Designing a minibinder against an oomycete trafficking protein

The starting design is a helical minibinder of 90 residues, set against a trafficking protein particle complex subunit from Oomycota.

Target sequence: MIYNLYIFNRAGACLLYEEWNRSSDAMTLSDAEEEKRLMFGLIFSLKEFLRKMAPTASTTSSQSLKTFKTDTYTCHHLETASGLRFILTSDNNTGDLQDVLQHLYGNLYVELVTKNPVHDAKSTKPIKCKLFRHSVRQYMESLPCFR

Starting binder: MSAEEFIEEAVELEDRVVRRAEDGSEYMKASSEIYDEIKEEFGEDAALAFLYRVAVRDYRDMPGYGFNGPDSLGELLDKLKEALEERMSQ

Co-folded model of the target and the binder:
């Protein structure tokens, strides 16, 4: 079961947040803004720590930041070359979602957001494109693991 | 003021910024500025200890805190603590 999607830019602004499902034990629904801040903060602190410990930690940081588990959910993370961060959360039984993250970036974000003539690549504002948001939901709902 | 005392105050300050922030950009900037200040005053090992403390605080506030199995965030944080301690011992 796939729970949430976060998209952050390099500056840590949340460009998209979607919640499709929620673990009854895992997350507080009323504090979605706090969850965004905590998720970004944790990933930022871990990435900065690992980067500053490089070169000895660079392979570990790549693997550790791609996926990690908690008691009730798994975090799946993709950082793009431009510094965008795509984060999916799922239950601990869903398995690897890196191909899903790559599709969200390469097939949806790049095609529908980056290539949009009115898109401002430097914007910190949430993505307004309804076609993108609809396409993300439609793609995610098509996945066997979505539920 | 000792490095440990400064780090404790810095973690509290960073927490107050997080609680007031509208998005991640505000606390990312604050965390980076605090890191640089600690590094200037006490050196990089102390600044890394600050980042570690912030990451642990963030994890403690997340659902599922306490799991320490393979591929877990708890295991990652334990490895990072050990790496920092080894660096500081030399």
């Amino acid at each position: 079961m796939i729970y949430n999607l976060y998209i952050f830019n390099r500056a840590g602004a949340c460009l998209l947040y979607e919640e499709w499902n929620r673990s009854s034990d895992a997350m507080t629904l009323s504090d979605a803004e706090e969850e965004k801040r905590l998720m970004f903060g944790l990933i930022f602190s871990l990435k900065e720590f690992l980067r500053k410990m490089a070169p000895t930690a660079s392979t570990t940081s790549s693997q550790s930041l791609k996926t990690f588990k908690t008691d009730t959910y798994t975090c799946h993370h993709l950082e793009t070359a431009s510094g965008l961060r795509f984060i999916l959360t799922s239950d601990n039984n869903t398995g690897d979602l890196q191909d899903v993250l790559q599709h969200l970036y390469g097939n949806l974000y790049v095609e529908l957001v980056t290539k949009n003539p009115v898109h401002d690549a430097k914007s910190t504002k949430p993505i307004k494109c309804k076609l993108f948001r609809h396409s993300v939901r439609q793609y995610m709902e098509s996945l066997p693991c979505f539920r | 003021m000792s490095a440990e005392e400064f780090i404790e105050e810095a973690v509290e300050l960073e927490d107050r910024v997080v609680r007031r922030a509208e998005d991640g950009s505000e606390y990312m900037k604050a965390s980076s500025e605090i890191y640089d200040e600690i590094k200037e005053e006490f050196g990089e090992d102390a600044a890394l200890a600050f980042l570690y403390r912030v990451a642990v605080r963030d994890y403690r506030d997340m659902p599922g805190y306490g799991f320490n199995g393979p591929d877990s965030l708890g295991e990652l944080l334990d490895k990072l603590k050990e790496a920092l301690e080894e660096r500081m011992s030399q």

The binder's helices 2, 3 and 4 surround a largely hydrophobic target helix bearing Leu38, Leu42, Phe44, Leu46 and Phe49. The loop after helix 3 reaches the target's Lys69 to Tyr73. All structures and binding effects here are computed, not measured. Each trial mutates the baseline, meaning the best binder so far.

1. Q: The binder's loop residue Pro70 has no steady contact with the target. What does P70A do? A: It gives a poorer predicted binder, with no reliable placement on the target. Contacts do not explain this, though proline's rigidity may help shape the loop.

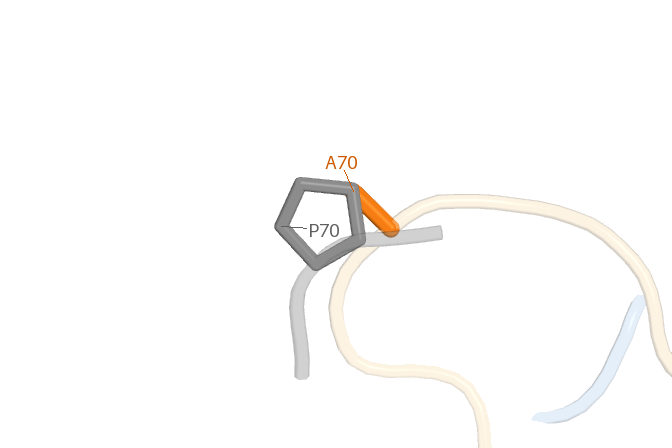
P70A, with no target residue near enough to draw; close-ups show old side chains in gray, new ones in orange and target residues in blue. Each close-up shows one of several predicted models, with close polar atoms joined by dashes; some don't hold up in repeat predictions, and the text doesn't count them.

2. Q: The binder's Ala21 makes a backbone hydrogen bond with target Arg37, its Asp23 grazes Gly12 and Ala13, and its Tyr35 rests against Lys52. What follows from A21G, D23E and Y35W? A: The prediction is essentially unchanged, so the baseline stays. Gly21 loses the bond, Glu23 finds no steady partner, and Trp35 still meets Lys52, suggesting some tolerance at these edges.

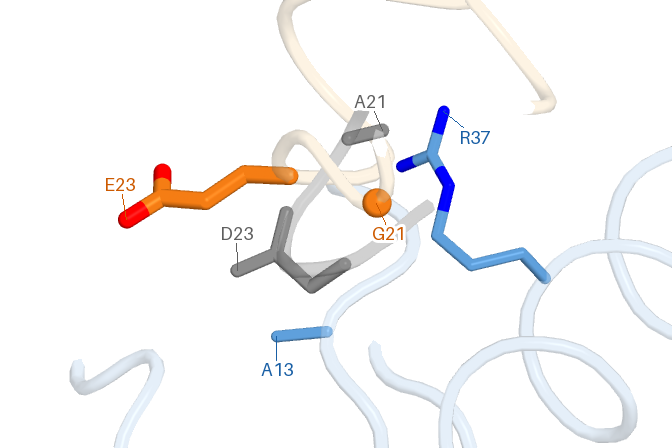
D23E and A21G, with target Ala13 and Arg37.

3. Q: How do P63L and R87Q fare, given that loop Pro63 touches the target's Ala26 and Met27, and Arg87 in helix 4 touches its Met53? A: They come out far behind in the prediction. No dependable pose emerges. A looser loop or lost packing could be responsible, but the mutations are not separated.

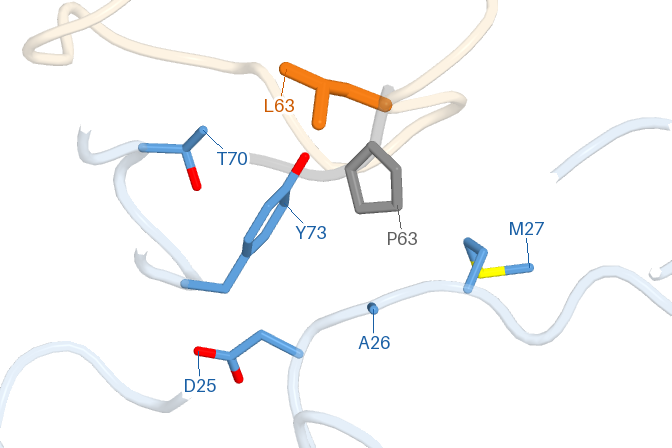
P63L, with target residues including Ala26, Met27 and Tyr73.

4. Q: Loop Gly64 only brushes the target's Thr70, Asp71 and Thr72. What about G64N? A: This is a poorer predicted binder, and its placement is uncertain. The loop may need glycine's small size or backbone freedom here.

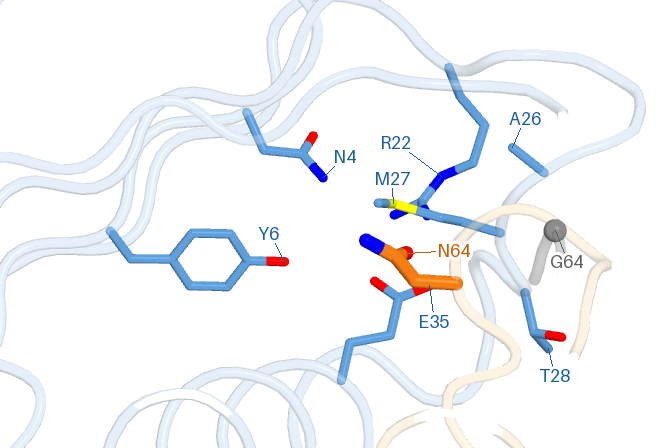
G64N overlaid on the earlier pose, with target residues including Ala26, Met27 and Glu35.

5. Q: Ser25, early in helix 2, lies against the target's Ala11. Does S25P matter? A: It comes out about level in the prediction and is not kept. Pro25 also reaches target Gly12 and Ala13, while binder Leu76 loses target Leu46. Proline is often tolerated in a helix's first turn.

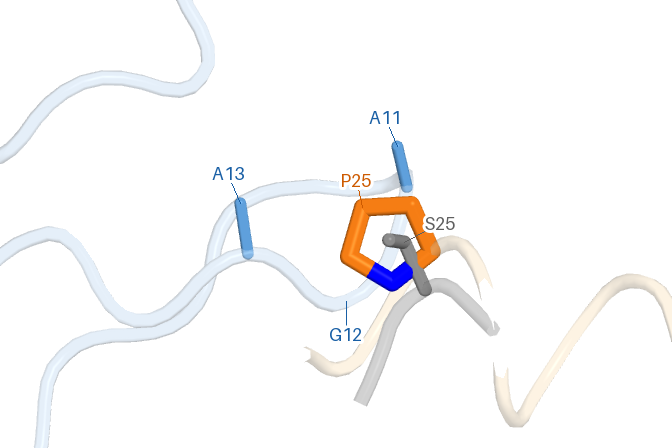
S25P, with target Ala11, Gly12 and Ala13.

6. Q: Met28 in helix 2 contacts the target's Ala11, Phe40 and Phe44. In the loop, Met62 meets target Leu42 and Tyr73, and Phe67 covers target Lys69 to Asp71. What do M28Q, M62L and F67E do? A: The combination comes out behind in the prediction. Gln28 loses Ala11, Leu62 shifts to Leu38 and Met39, and Glu67 trades packing for a backbone hydrogen bond with Asp71. Polar replacements for hydrophobic residues are a plausible cost.

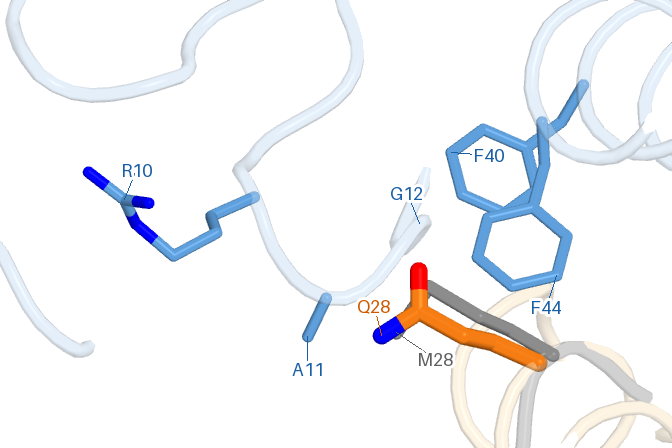
M28Q, with target residues including Ala11, Phe40 and Phe44.

7. Q: Loop Gly69 has no lasting partner on the target. What happens with G69A? A: The result is a far poorer predicted binder, without a trustworthy pose. The contacts offer no explanation.

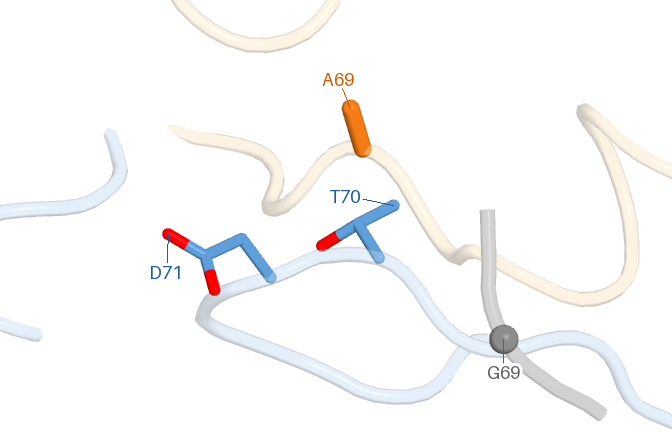
G69A overlaid on the earlier pose, with target Thr70 and Asp71.

8. Q: Ser25 touches target Ala11, Met62 touches target Leu42 and Tyr73, and Leu73 in helix 4 meets target Leu42 and Phe68, with a backbone bond to Lys69. How do S25P, M62L and L73M fare? A: Together they make a better predicted binder and become the baseline. Pro25 keeps Ala11, Leu62 moves to Leu38 and Met39, and Met73 adds Leu46 to that position's contacts. Since S25P alone changes little, fuller hydrophobic packing from the other mutations seems likely, though neither is isolated.

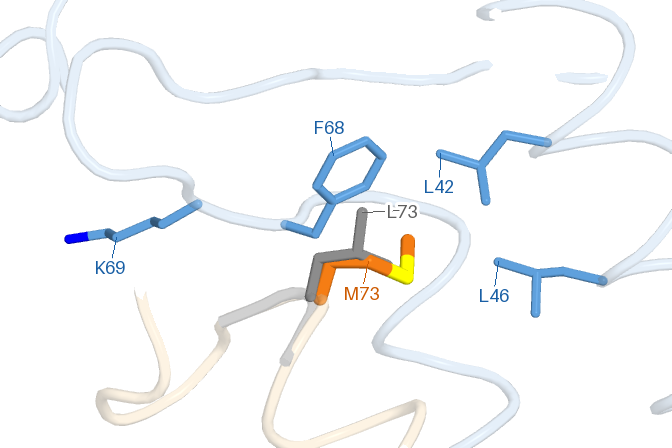
L73M, with target Leu42, Leu46, Phe68 and Lys69.

9. Q: Ala55 in helix 3 sits against the target's Leu46. What does A55V bring? A: It comes out ahead in the prediction and is carried forward. Val55 contacts both Ser45 and Leu46, and binder Tyr27 gains a hydrogen bond to target Gly41's backbone. The larger nonpolar side chain probably fills spare room between the helices.

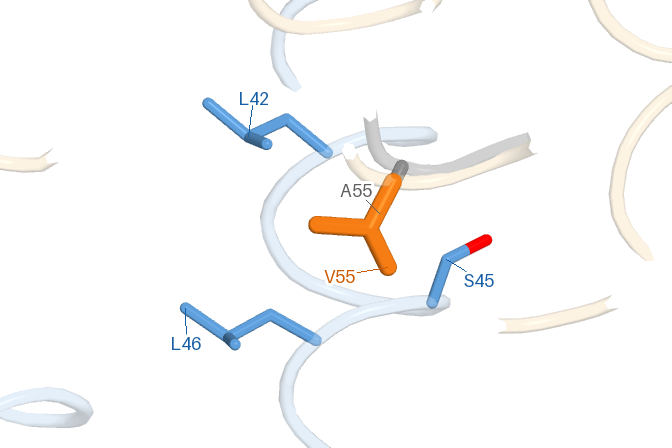
A55V, with target Leu42, Ser45 and Leu46.

10. Q: Loop Asp23 skims target Arg37, Pro25 lies against Gly12 and Ala13, and Val55 meets Ser45 and Leu46. What comes of D23S, P25N and V55E? A: They give a far poorer predicted binder with no reliable pose. Burying glutamate's charge beside Leu46 is the likeliest cause, though the other mutations may contribute.

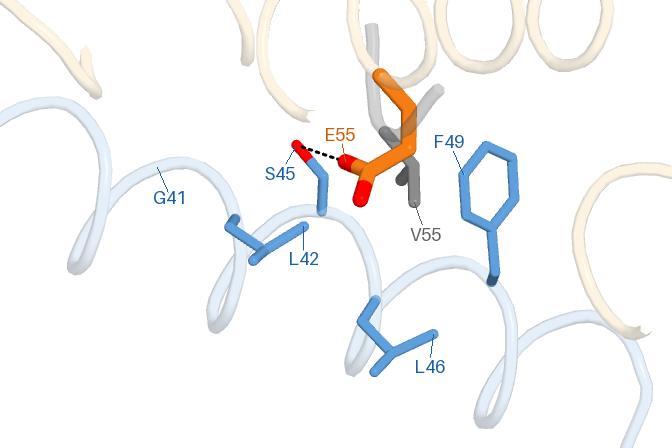
V55E, with target residues including Leu42, Ser45 and Leu46.

11. Q: Ala83 in helix 4 makes only glancing contact with the target's Met53 and Thr56. What is the effect of A83F? A: The variant comes out far behind in the prediction. Phe83 reaches Phe49 and Met53, but binder Leu48 loses Met53, and distant contacts with target Arg37 and Gly12 disappear. The bulky ring may shift the whole binder.

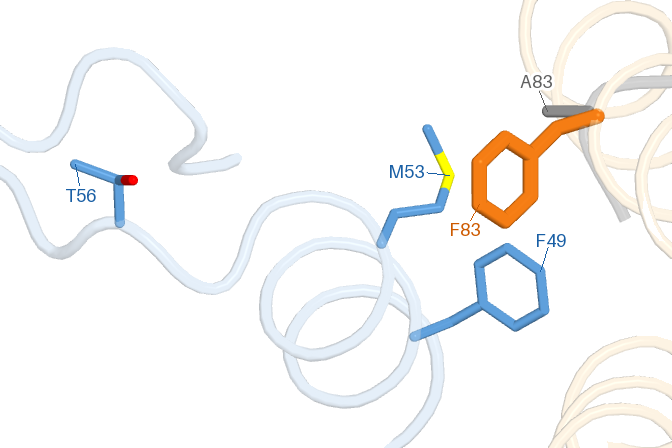
A83F, with target Phe49, Met53 and Thr56.

12. Q: Ser32 in helix 2 grazes target Phe44, loop Phe67 covers target Thr70 and Asp71, and Leu80 in helix 4 contacts Phe49 and Leu50. How do S32N, F67M and L80F fare? A: This is a poorer predicted binder. Phe80 adds Leu46, but Asn32 and Met67 only brush the target's Glu48 and Asp71, respectively. The backbone bonds to target Arg37 are also lost, so the added bulk may disturb the fit.

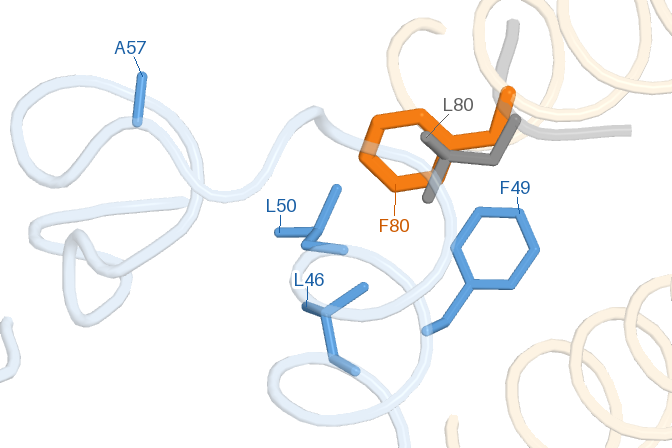
L80F, with target residues including Leu46, Phe49 and Leu50.

13. Q: In helix 3, Leu51 contacts the target's Ser45, Glu48, Phe49 and Lys52, while Asp58 meets Gly41 and Leu42. What do L51M and D58E do? A: The pair comes out behind in the prediction. Met51 loses Ser45, while Glu58 hydrogen-bonds to Ser45 and Leu42's backbone. These bonds may not repay the cost of placing a longer charged side chain against the target helix.

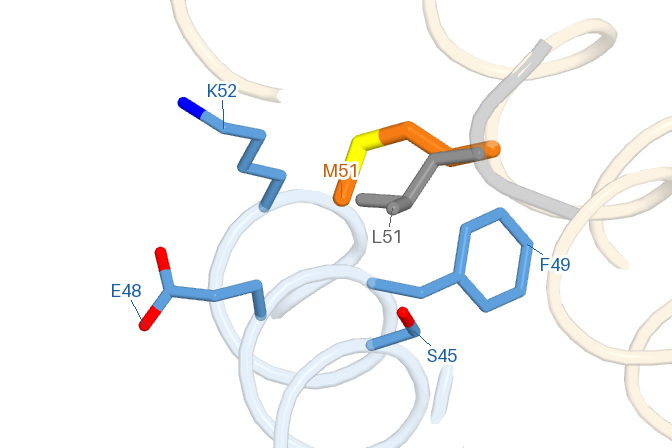
L51M, with target Ser45, Glu48, Phe49 and Lys52.

14. Q: Tyr27 in helix 2 rests against target Phe44 and hydrogen-bonds to Ser45 and Gly41's backbone. Ser32 grazes Phe44, and Leu62 covers Leu38, Met39 and Leu42. What follows from Y27N, S32L and L62Q? A: The outcome is a poorer predicted binder. Leu32 contacts Phe44 and Glu48, but Asn27 merely brushes Arg37. Gln62 keeps Leu42 and bonds to target Tyr73 and Leu38's backbone. Losing the tyrosine ring and the leucine's nonpolar surface probably outweighs these gains.

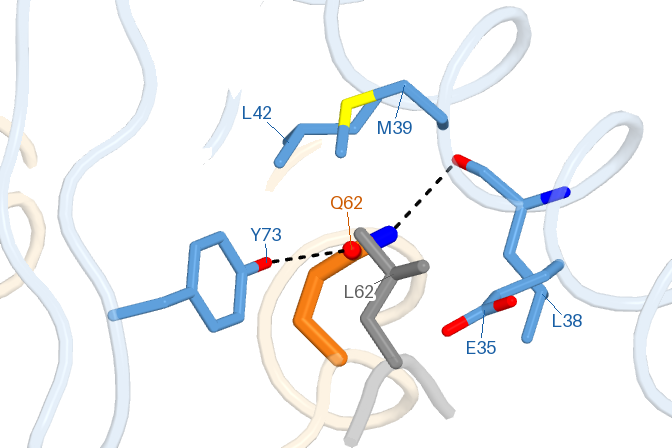
L62Q, with target Glu35, Leu38, Met39, Leu42 and Tyr73.

15. Q: Met28 contacts the target's Ala11, Phe40 and Phe44, and nearby Ser31 lightly touches Phe44 and Ser45. What about M28Q with S31H? A: They come out far behind in the prediction. Gln28 bonds to Ala11's backbone and still meets both phenylalanines, and His31 lies against Phe44, but the backbone bonds to target Arg37 vanish. As in trial 6, glutamine may suit this aromatic patch poorly, though it is never tested alone.

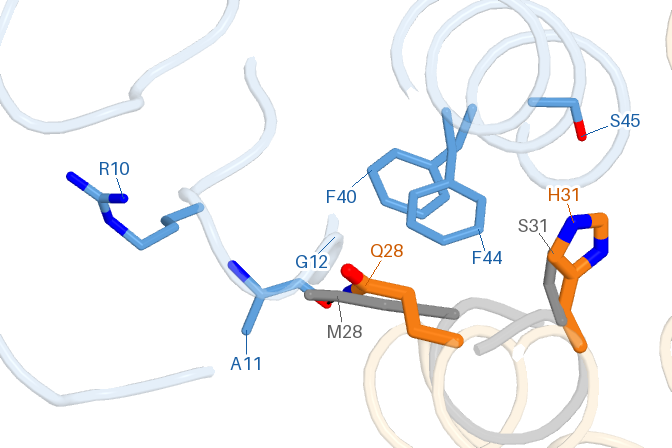
M28Q and S31H, with target residues including Ala11, Phe40, Phe44 and Ser45.

16. Q: Asp58 meets the target's Gly41 and Leu42, and loop Gly69 has no steady contact. How do D58N and G69Q fare? A: They make a better predicted binder and become the baseline. Asn58 contacts Leu38 and Leu42 and hydrogen-bonds to Leu38's backbone, while Gln69 only grazes target Asp71. Removing a charge beside the leucines plausibly helps, although the mutations share the credit. Glycine at binder position 69 appears not to be essential, leaving trial 7 unexplained.

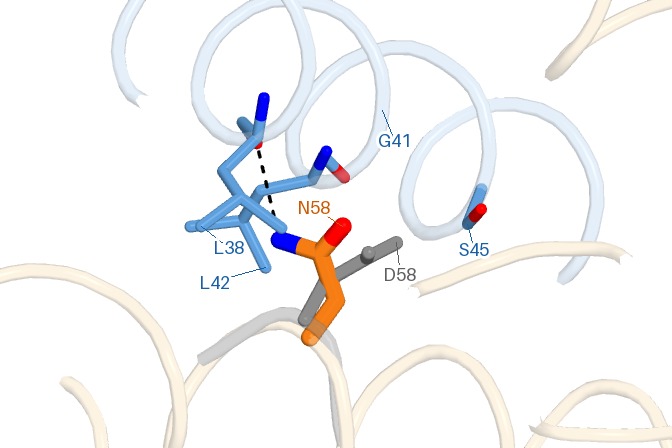
D58N, with target Leu38, Gly41, Leu42 and Ser45.

The design from trial 16 is the best overall, carrying S25P, A55V, D58N, M62L, G69Q and L73M. It is a far better predicted binder than the start, and its interface is modelled with confidence.

Final binder: MSAEEFIEEAVELEDRVVRRAEDGPEYMKASSEIYDEIKEEFGEDAALAFLYRVVVRNYRDLPGYGFNQPDSMGELLDKLKEALEERMSQ

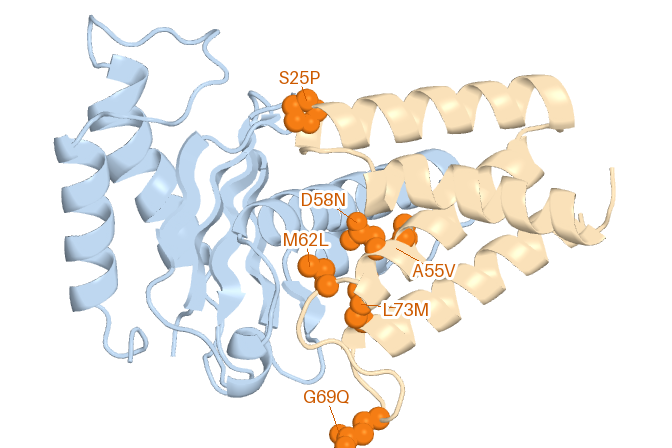
The final complex, with the target pale blue, the binder pale orange and the changed side chains as orange spheres.

The predictions favor close nonpolar packing around the target helix from Leu38 to Met53. Valine at binder position 55, against target Ser45 and Leu46, is the clearest single gain. Mostly on evidence from combined mutations, they also favor the binder's Leu62 and Met73 around target Leu42, its Met28 against Phe40 and Phe44, and its Leu51 and Leu80 against Phe49. The preferred polar contacts are uncharged: binder Tyr27 bonding to Gly41 and Ser45, binder Asn58 bonding to Leu38, and backbone bonds to target Arg37.

The predictions disfavor a bulky ring at binder position 83 and, less certainly, acidic residues at 55 or 58 and glutamine at 28. They also favor keeping the binder's Gly64, Pro70 and probably Pro63, which may shape the loop. Added contacts seem to help only when the rest of the interface stays seated.